Scientist: A tryptophan sits amid the mostly helical site on our target, the Antitoxin Xre/MbcA/ParS-like toxin-binding domain-containing protein from Variovorax.

The target is: MRAGAVDEWFKASRLPRKKDLQLALSLNASMLSRAHAEKPLDPVVTERMFRQADLLVRATEVFGEDGPTWMAAPHPLLDGKAPAEFATNEFGGEKVRSILNAIEHGGVV

The 77-residue minibinder being mutated starts as: MLSPFTIMELLLKILEKVKSELAGKIALITIVYIGEYYYPEDEEDSDGLTPAERREIERLVNRGYEIFDRKFIEANQ

Predicted starting complex, target first:
């Protein structure tokens, strides 16, 4: 297994820094090293990856090219955390999704 | 806990629905990453999955490329 696959995901995600990737997937440097060709990722990490991908897709639908930057930038409604950092579990992910939905629908309610 | 097959199928549904190429790339690369993680190219050091399971992962990855190509790469006539 290759750490290169994680690097390809980072490049496609357009997150500004690898630190943002580590926060989004709840990975440390040791876990990223184990994603290298010899070690499989934990199924929990795979689920986090799906959640982050789903939210990144949603953010790019709302903001276009600025979507990944939005996911990495501190947000006042998320206690000053970035959406990617906040969405490390199902509850955090649903909060981020609701914010994106409100923005897309104009918040003009 | 969701299986990698279920996660890949959900990502394929997302890929079918997205309208931007950037969103499509994110979905596709996630599908490919999961496929490479569970079924590395060398196959000799696979994680004990059956040949049938390996073929299914490859099918799902190939399906992702097909959807992306159809939606964002006008290669057909």
């Amino acid at each position: 297994m290759r750490a290169g696959a994680v690097d390809e995901w980072f490049k496609a995600s357009r997150l500004p820094r690898k630190k943002d990737l580590q926060l989004a997937l709840s990975l440390n440097a040791s876990m990223l090293s184990r994603a290298h060709a010899e070690k499989p990722l934990d199924p929990v990490v795979t689920e986090r990856m799906f959640r982050q991908a789903d939210l990144l897709v949603r953010a790019t639908e709302v903001f276009g090219e600025d979507g990944p930057t939005w996911m990495a930038a501190p947000h006042p409604l998320l206690d000053g955390k970035a959406p990617a950092e906040f969405a490390t579990n199902e509850f955090g992910g649903e909060k981020v999704r609701s914010i994106l939905n409100a923005i897309e629908h104009g918040g003009v309610v | 806990m969701l299986s990698p097959f279920t996660i890949m199928e959900l990502l394929l549904k997302i890929l079918e629905k997205v309208k931007s190429e950037l969103a499509g790339k994110i979905a596709l690369i996630t599908i490919v990453y999961i496929g490479e993680y569970y079924y590395p190219e060398d196959e000799e050091d696979s994680d004990g999955l059956t040949p049938a399971e390996r073929r299914e992962i490859e099918r799902l990855v190939n399906r992702g490329y097909e959807i992306f190509d159809r939606k964002f790469i006008e290669a057909n006539q």

Colleague: Every structure and binding effect we discuss is inferred by computation, not observed.

Scientist: Would lysine 19 to leucine, isoleucine 29 to alanine and glutamate 36 to proline hurt the binder's grip? Lys19, in a loop, has no steady partner. On helix 2, Ile29 touches target Trp9 and Ala12, and Glu36 pairs with target Arg2.

Colleague: Yes, predicted binding weakens, and no reliable pose emerges. Proline may disrupt the helix, but the three effects can't be separated.

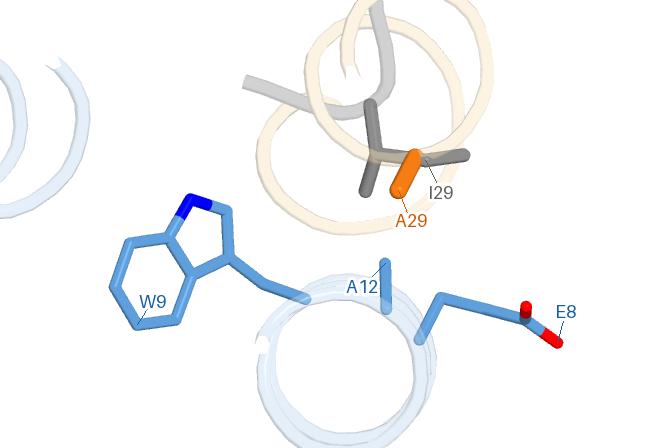
Isoleucine 29 (old side chain, gray) to alanine (new, orange), overlaid on the earlier pose, with target Glu8, Trp9 and Ala12 (blue). Only one of the repeated predictions is pictured each time, with dashes for its possible hydrogen bonds; the text follows the consensus of the predictions, so the two can differ.

Scientist: Binder Ile26, on helix 2, rests against target Ala53, Leu56 and Val57. With isoleucine 26 to leucine, would binding get stronger?

Colleague: No, it is expected to weaken instead. The binder's placement becomes uncertain, so contacts offer no explanation.

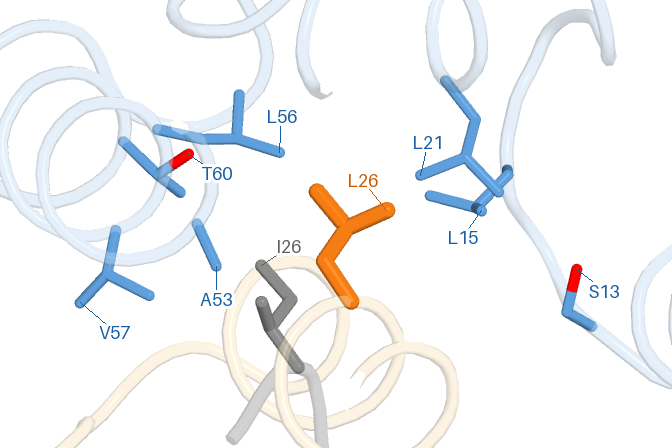
Isoleucine 26 to leucine, with target Ala53, Leu56 and Val57.

Scientist: Is combining leucine 11 to methionine, alanine 27 to leucine and isoleucine 34 to leucine a downgrade? Leu11, on helix 1, meets target Phe50. On helix 2, Ala27 grazes target Val57 and Ile34 touches target Thr46.

Colleague: Yes, a predicted downgrade, without a dependable pose. Crowding at position 27 is one possibility.

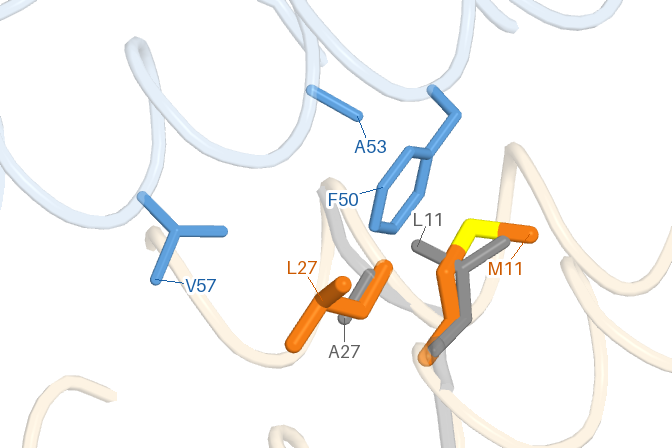
Leucine 11 to methionine and alanine 27 to leucine, overlaid on the earlier pose, with target Phe50, Ala53 and Val57.

Scientist: What should we expect from isoleucine 29 to glutamate, beside target Trp9 and Ala12?

Colleague: Probably improved binding, making this the best design so far. Glu29 keeps the Ala12 contact and forms a salt bridge with target Arg14, while the backbones of binder Lys19 and Ser20 gain hydrogen bonds to target Glu61. Charge pairing plausibly helps.

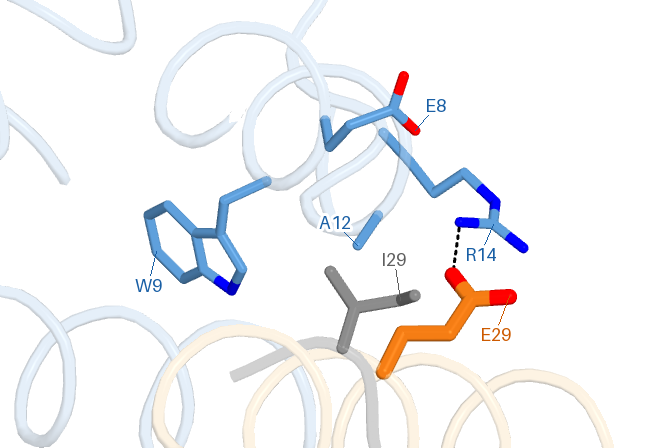
Isoleucine 29 to glutamate, with target Trp9, Ala12 and Arg14.

Scientist: Is adding isoleucine 14 to aspartate and tyrosine 33 to phenylalanine deleterious? Ile14, on helix 1, touches target Phe50, Asp54 and Val57. Tyr33, on helix 2, covers target Ala5, Trp9 and Met49.

Colleague: No, the pair is computed to be advantageous, and both stay. Phe33 keeps those partners and adds target Glu8, while binder Leu2 and Val18 reach target Phe50 and Glu61, respectively. Asp14 sits near the like-charged target Asp54, so the gain has no simple explanation.

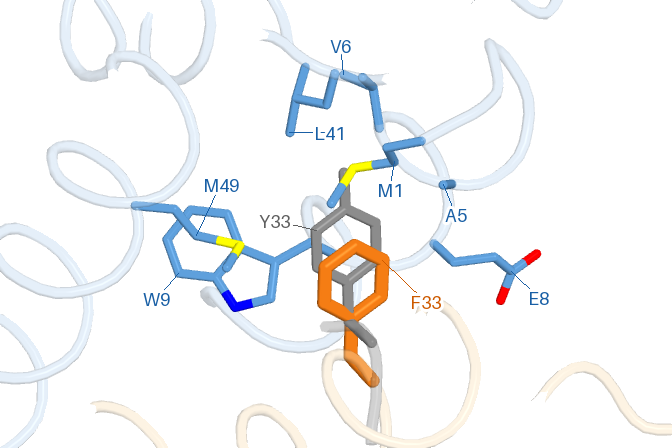
Tyrosine 33 to phenylalanine, with target Ala5, Glu8, Trp9 and Met49.

Scientist: Binder Ile26 now touches target Arg14, Val57 and Thr60. Is isoleucine 26 to leucine worse than the best design so far?

Colleague: Yes, it is modelled as worse. Leu26 meets target Leu56 and Val57, but binder Leu11 and Thr30 lose their packing against target Phe50 and Trp9, respectively. The different branching may unsettle the surrounding fit.

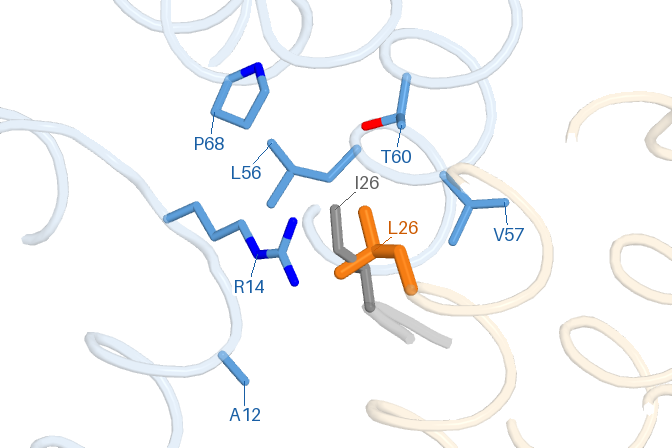
Isoleucine 26 to leucine, with target Arg14, Leu56, Val57 and Thr60.

Scientist: Would isoleucine 26 to alanine, among those same neighbors, hurt the grip?

Colleague: Yes, predicted binding falls sharply, with no convincing pose. A methyl group probably leaves this largely nonpolar patch underfilled.

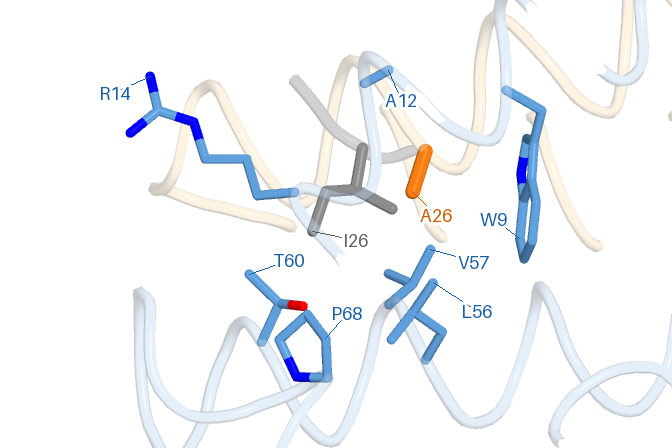
Isoleucine 26 to alanine, with target Arg14, Leu56, Val57 and Thr60.

Scientist: On binder helix 2, Leu22 lies against target Thr60 and Glu65, and Ala27 brushes target Val57. Would leucine 22 to histidine with alanine 27 to serine strengthen binding?

Colleague: No, it is expected to weaken greatly, and the binder can't be placed reliably. Added polarity at either position could be responsible.

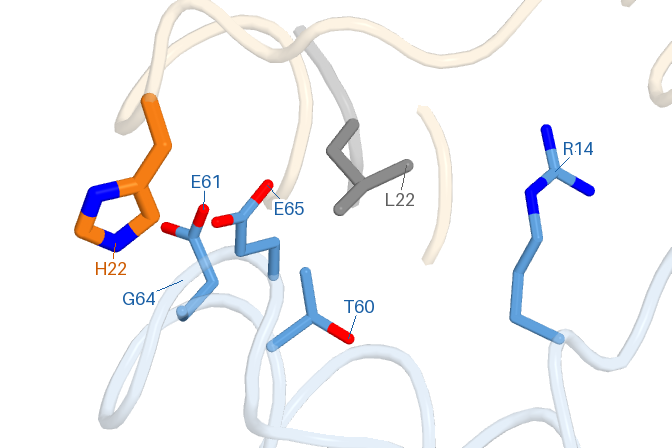
Leucine 22 to histidine, overlaid on the earlier pose, with target Thr60 and Glu65.

Scientist: Is lysine 19 to alanine a downgrade, given that residue's backbone hydrogen bond to target Glu61?

Colleague: No, the prediction is essentially a lateral move, and lysine stays. Alanine makes the same bond, presumably because it needs only the backbone.

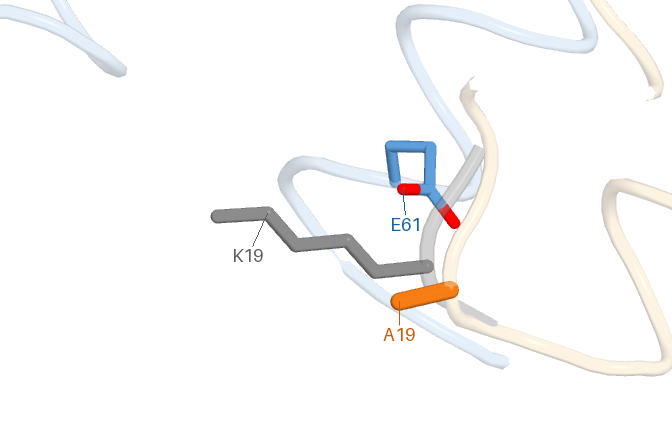
Lysine 19 to alanine, with target Glu61.

Scientist: Binder Phe33 covers target Ala5, Glu8, Trp9 and Met49. What is the expected outcome of phenylalanine 33 to threonine?

Colleague: Probably improved binding, and the mutation is kept. Thr33 touches just target Ala5 and Trp9, but binder Ile7 and Ile34 gain contact with target Thr46. A smaller residue may let both helices settle better.

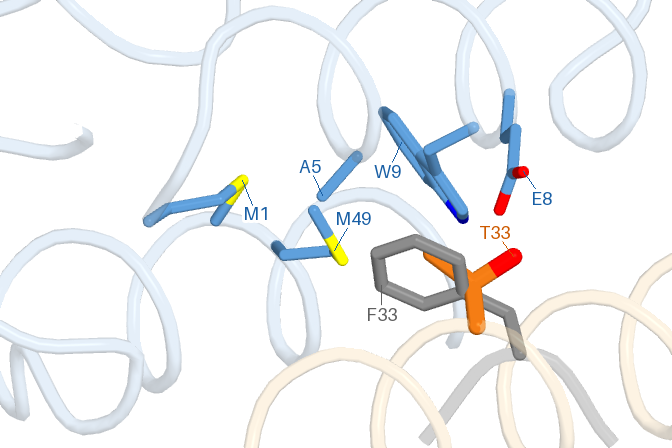
Phenylalanine 33 to threonine, with target Ala5, Glu8, Trp9 and Met49.

Scientist: Is leucine 10 to lysine with glutamate 29 to glutamine deleterious? Leu10, on helix 1, touches target Phe50, while Glu29 meets target Ala12 and pairs with Arg14.

Colleague: Yes, deleterious in the prediction. Lys10 still reaches Phe50, and Gln29 touches target Glu8, Trp9 and Ala12 without the salt bridge. Losing that pairing, or putting charge into a hydrophobic cluster, could be the cost.

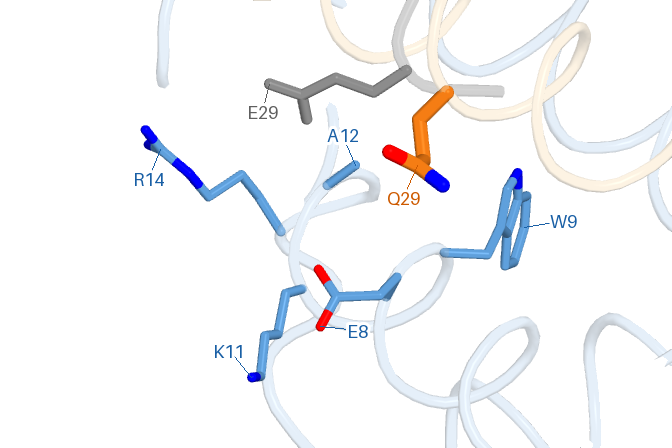
Glutamate 29 to glutamine, with target Glu8, Trp9, Ala12 and Arg14.

Scientist: Is a mutant with valine 18 to threonine, isoleucine 26 to leucine and tyrosine 39 to lysine worse? In the binder's loops, Val18 touches target Glu61 and Tyr39 has no lasting partner. Ile26 meets target Arg14 and Val57.

Colleague: No, it is predicted to be better, and all three carry forward. Thr18 hydrogen-bonds to target Glu61 as binder Lys19 and Ser20 let go. Leu26 meets target Leu56 and Val57. Lys39 rests on target Pro40 and bonds backbone to backbone with Leu41, while binder Leu2 and Ile7 gain target Glu47. Since Leu26 alone fares worse in earlier designs, the loop mutations may supply the benefit, though neither is isolated.

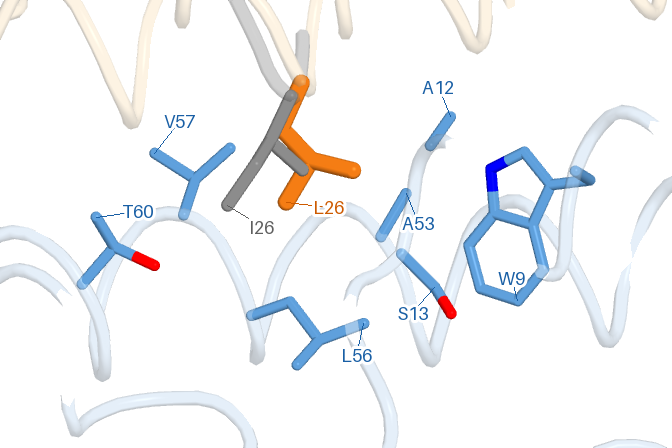
Isoleucine 26 to leucine, with target Trp9, Leu56 and Val57.

Scientist: Binder Leu22 now contacts target Arg14, Thr60 and Glu65. Would leucine 22 to serine hurt the grip?

Colleague: Yes, modelled binding weakens. Ser22 hydrogen-bonds to Glu65, but the binder shifts, its Leu2 leaving target Glu47 and its Ile7 leaving target Thr46. The bond apparently can't replace leucine's packing.

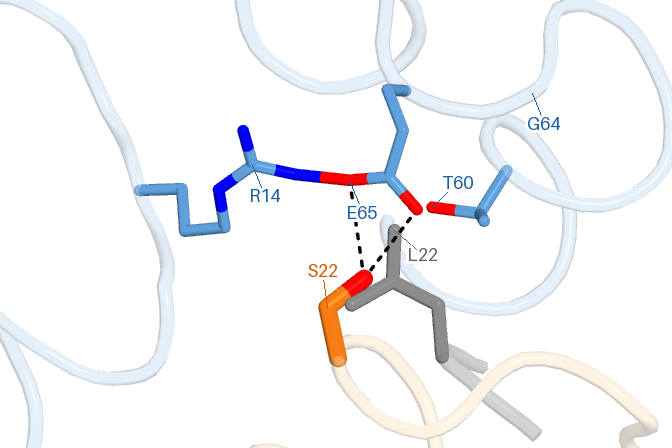
Leucine 22 to serine, with target Arg14, Thr60 and Glu65.

Scientist: Would leucine 22 to glutamine, in that same spot, make binding stronger?

Colleague: No, it is predicted to weaken. Gln22 retains only target Arg14, and the pose shifts with those same losses. This suggests that leucine's nonpolar shape matters beyond its size.

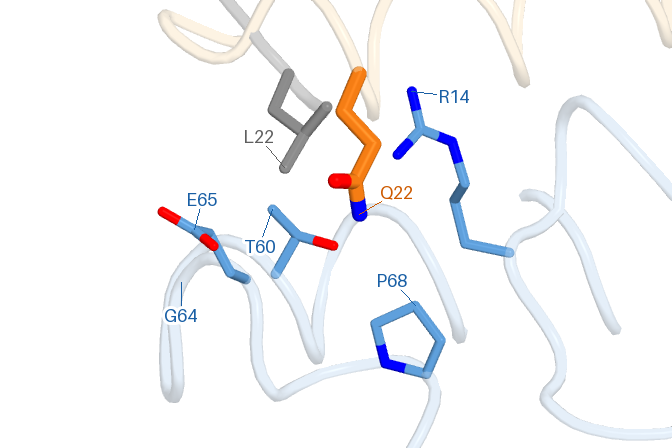
Leucine 22 to glutamine, with target Arg14, Thr60 and Glu65.

Scientist: Is tyrosine 37 to methionine a downgrade? This helix 2 residue lies against target Gly4, Ala5, Glu8 and Leu41, sharing a backbone hydrogen bond with the last.

Colleague: Yes, a large predicted downgrade. Met37 keeps only the packing against Leu41, and binder Tyr38 loses target Pro43. A flexible chain probably can't cover the surface that the broad ring does.

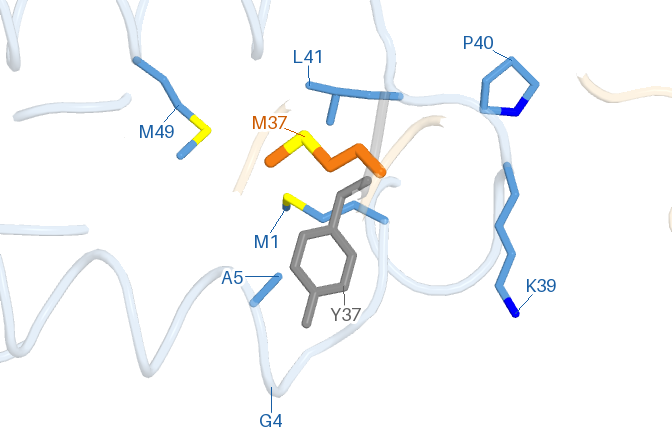
Tyrosine 37 to methionine, with target Gly4, Ala5 and Leu41.

Scientist: What is expected from leucine 2 to aspartate with glutamate 29 to glycine? Leu2, in the opening loop, touches target Glu47 and Phe50, its backbone bonding to Glu47. Glu29 now touches only target Ala12.

Colleague: Probably much diminished binding, with no trustworthy pose. Aspartate might repel Glu47, and glycine might loosen helix 2.

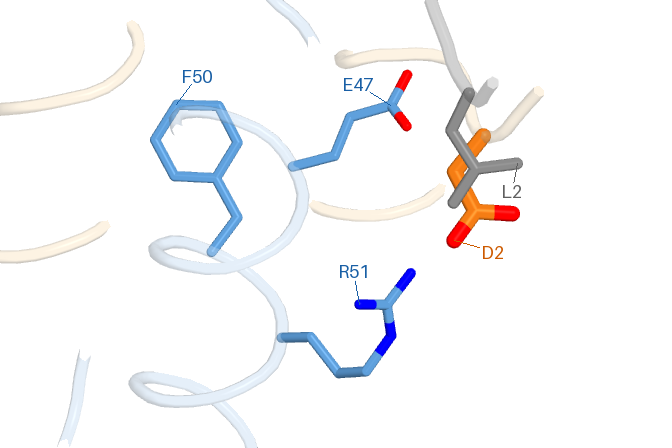
Leucine 2 to aspartate, with target Glu47, Phe50 and Arg51.

Scientist: Which design is best overall?

Colleague: The one combining Asp14, Thr18, Leu26, Glu29, Thr33 and Lys39. It is predicted to bind far better than the start, with a confidently modelled interface.

Its sequence is: MLSPFTIMELLLKDLEKTKSELAGKLALETIVTIGEYYKPEDEEDSDGLTPAERREIERLVNRGYEIFDRKFIEANQ

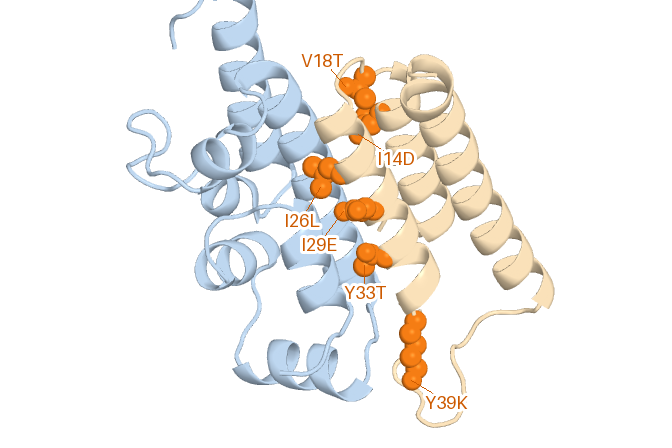
The final complex, with the target pale blue, the binder pale orange and side chains that differ from the start as orange spheres.

Scientist: So what does this target want from a binder?

Colleague: The predictions favor a hydrophobic center with polar edges. Binder Leu2, Ile7, Leu10 and Leu11 gather around target Phe50, and binder Thr30 hydrogen-bonds to target Trp9. On helix 2, they favor leucine at 22, an aromatic ring at 37, compact threonine over phenylalanine at 33, and a bulky aliphatic residue at 26 against target Val57. Leucine at 26 appears in an improvement only alongside other mutations.

At the edges, they favor hydrogen bonds to target Glu61 and the backbone of target Leu41. Glutamate is preferred at binder position 29, although its salt bridge is absent from the final model. They argue against alanine at 26, polar residues at 22 and giving up the ring at 37. More tentatively, they discourage charges at 2 and 10, and proline or glycine within helix 2.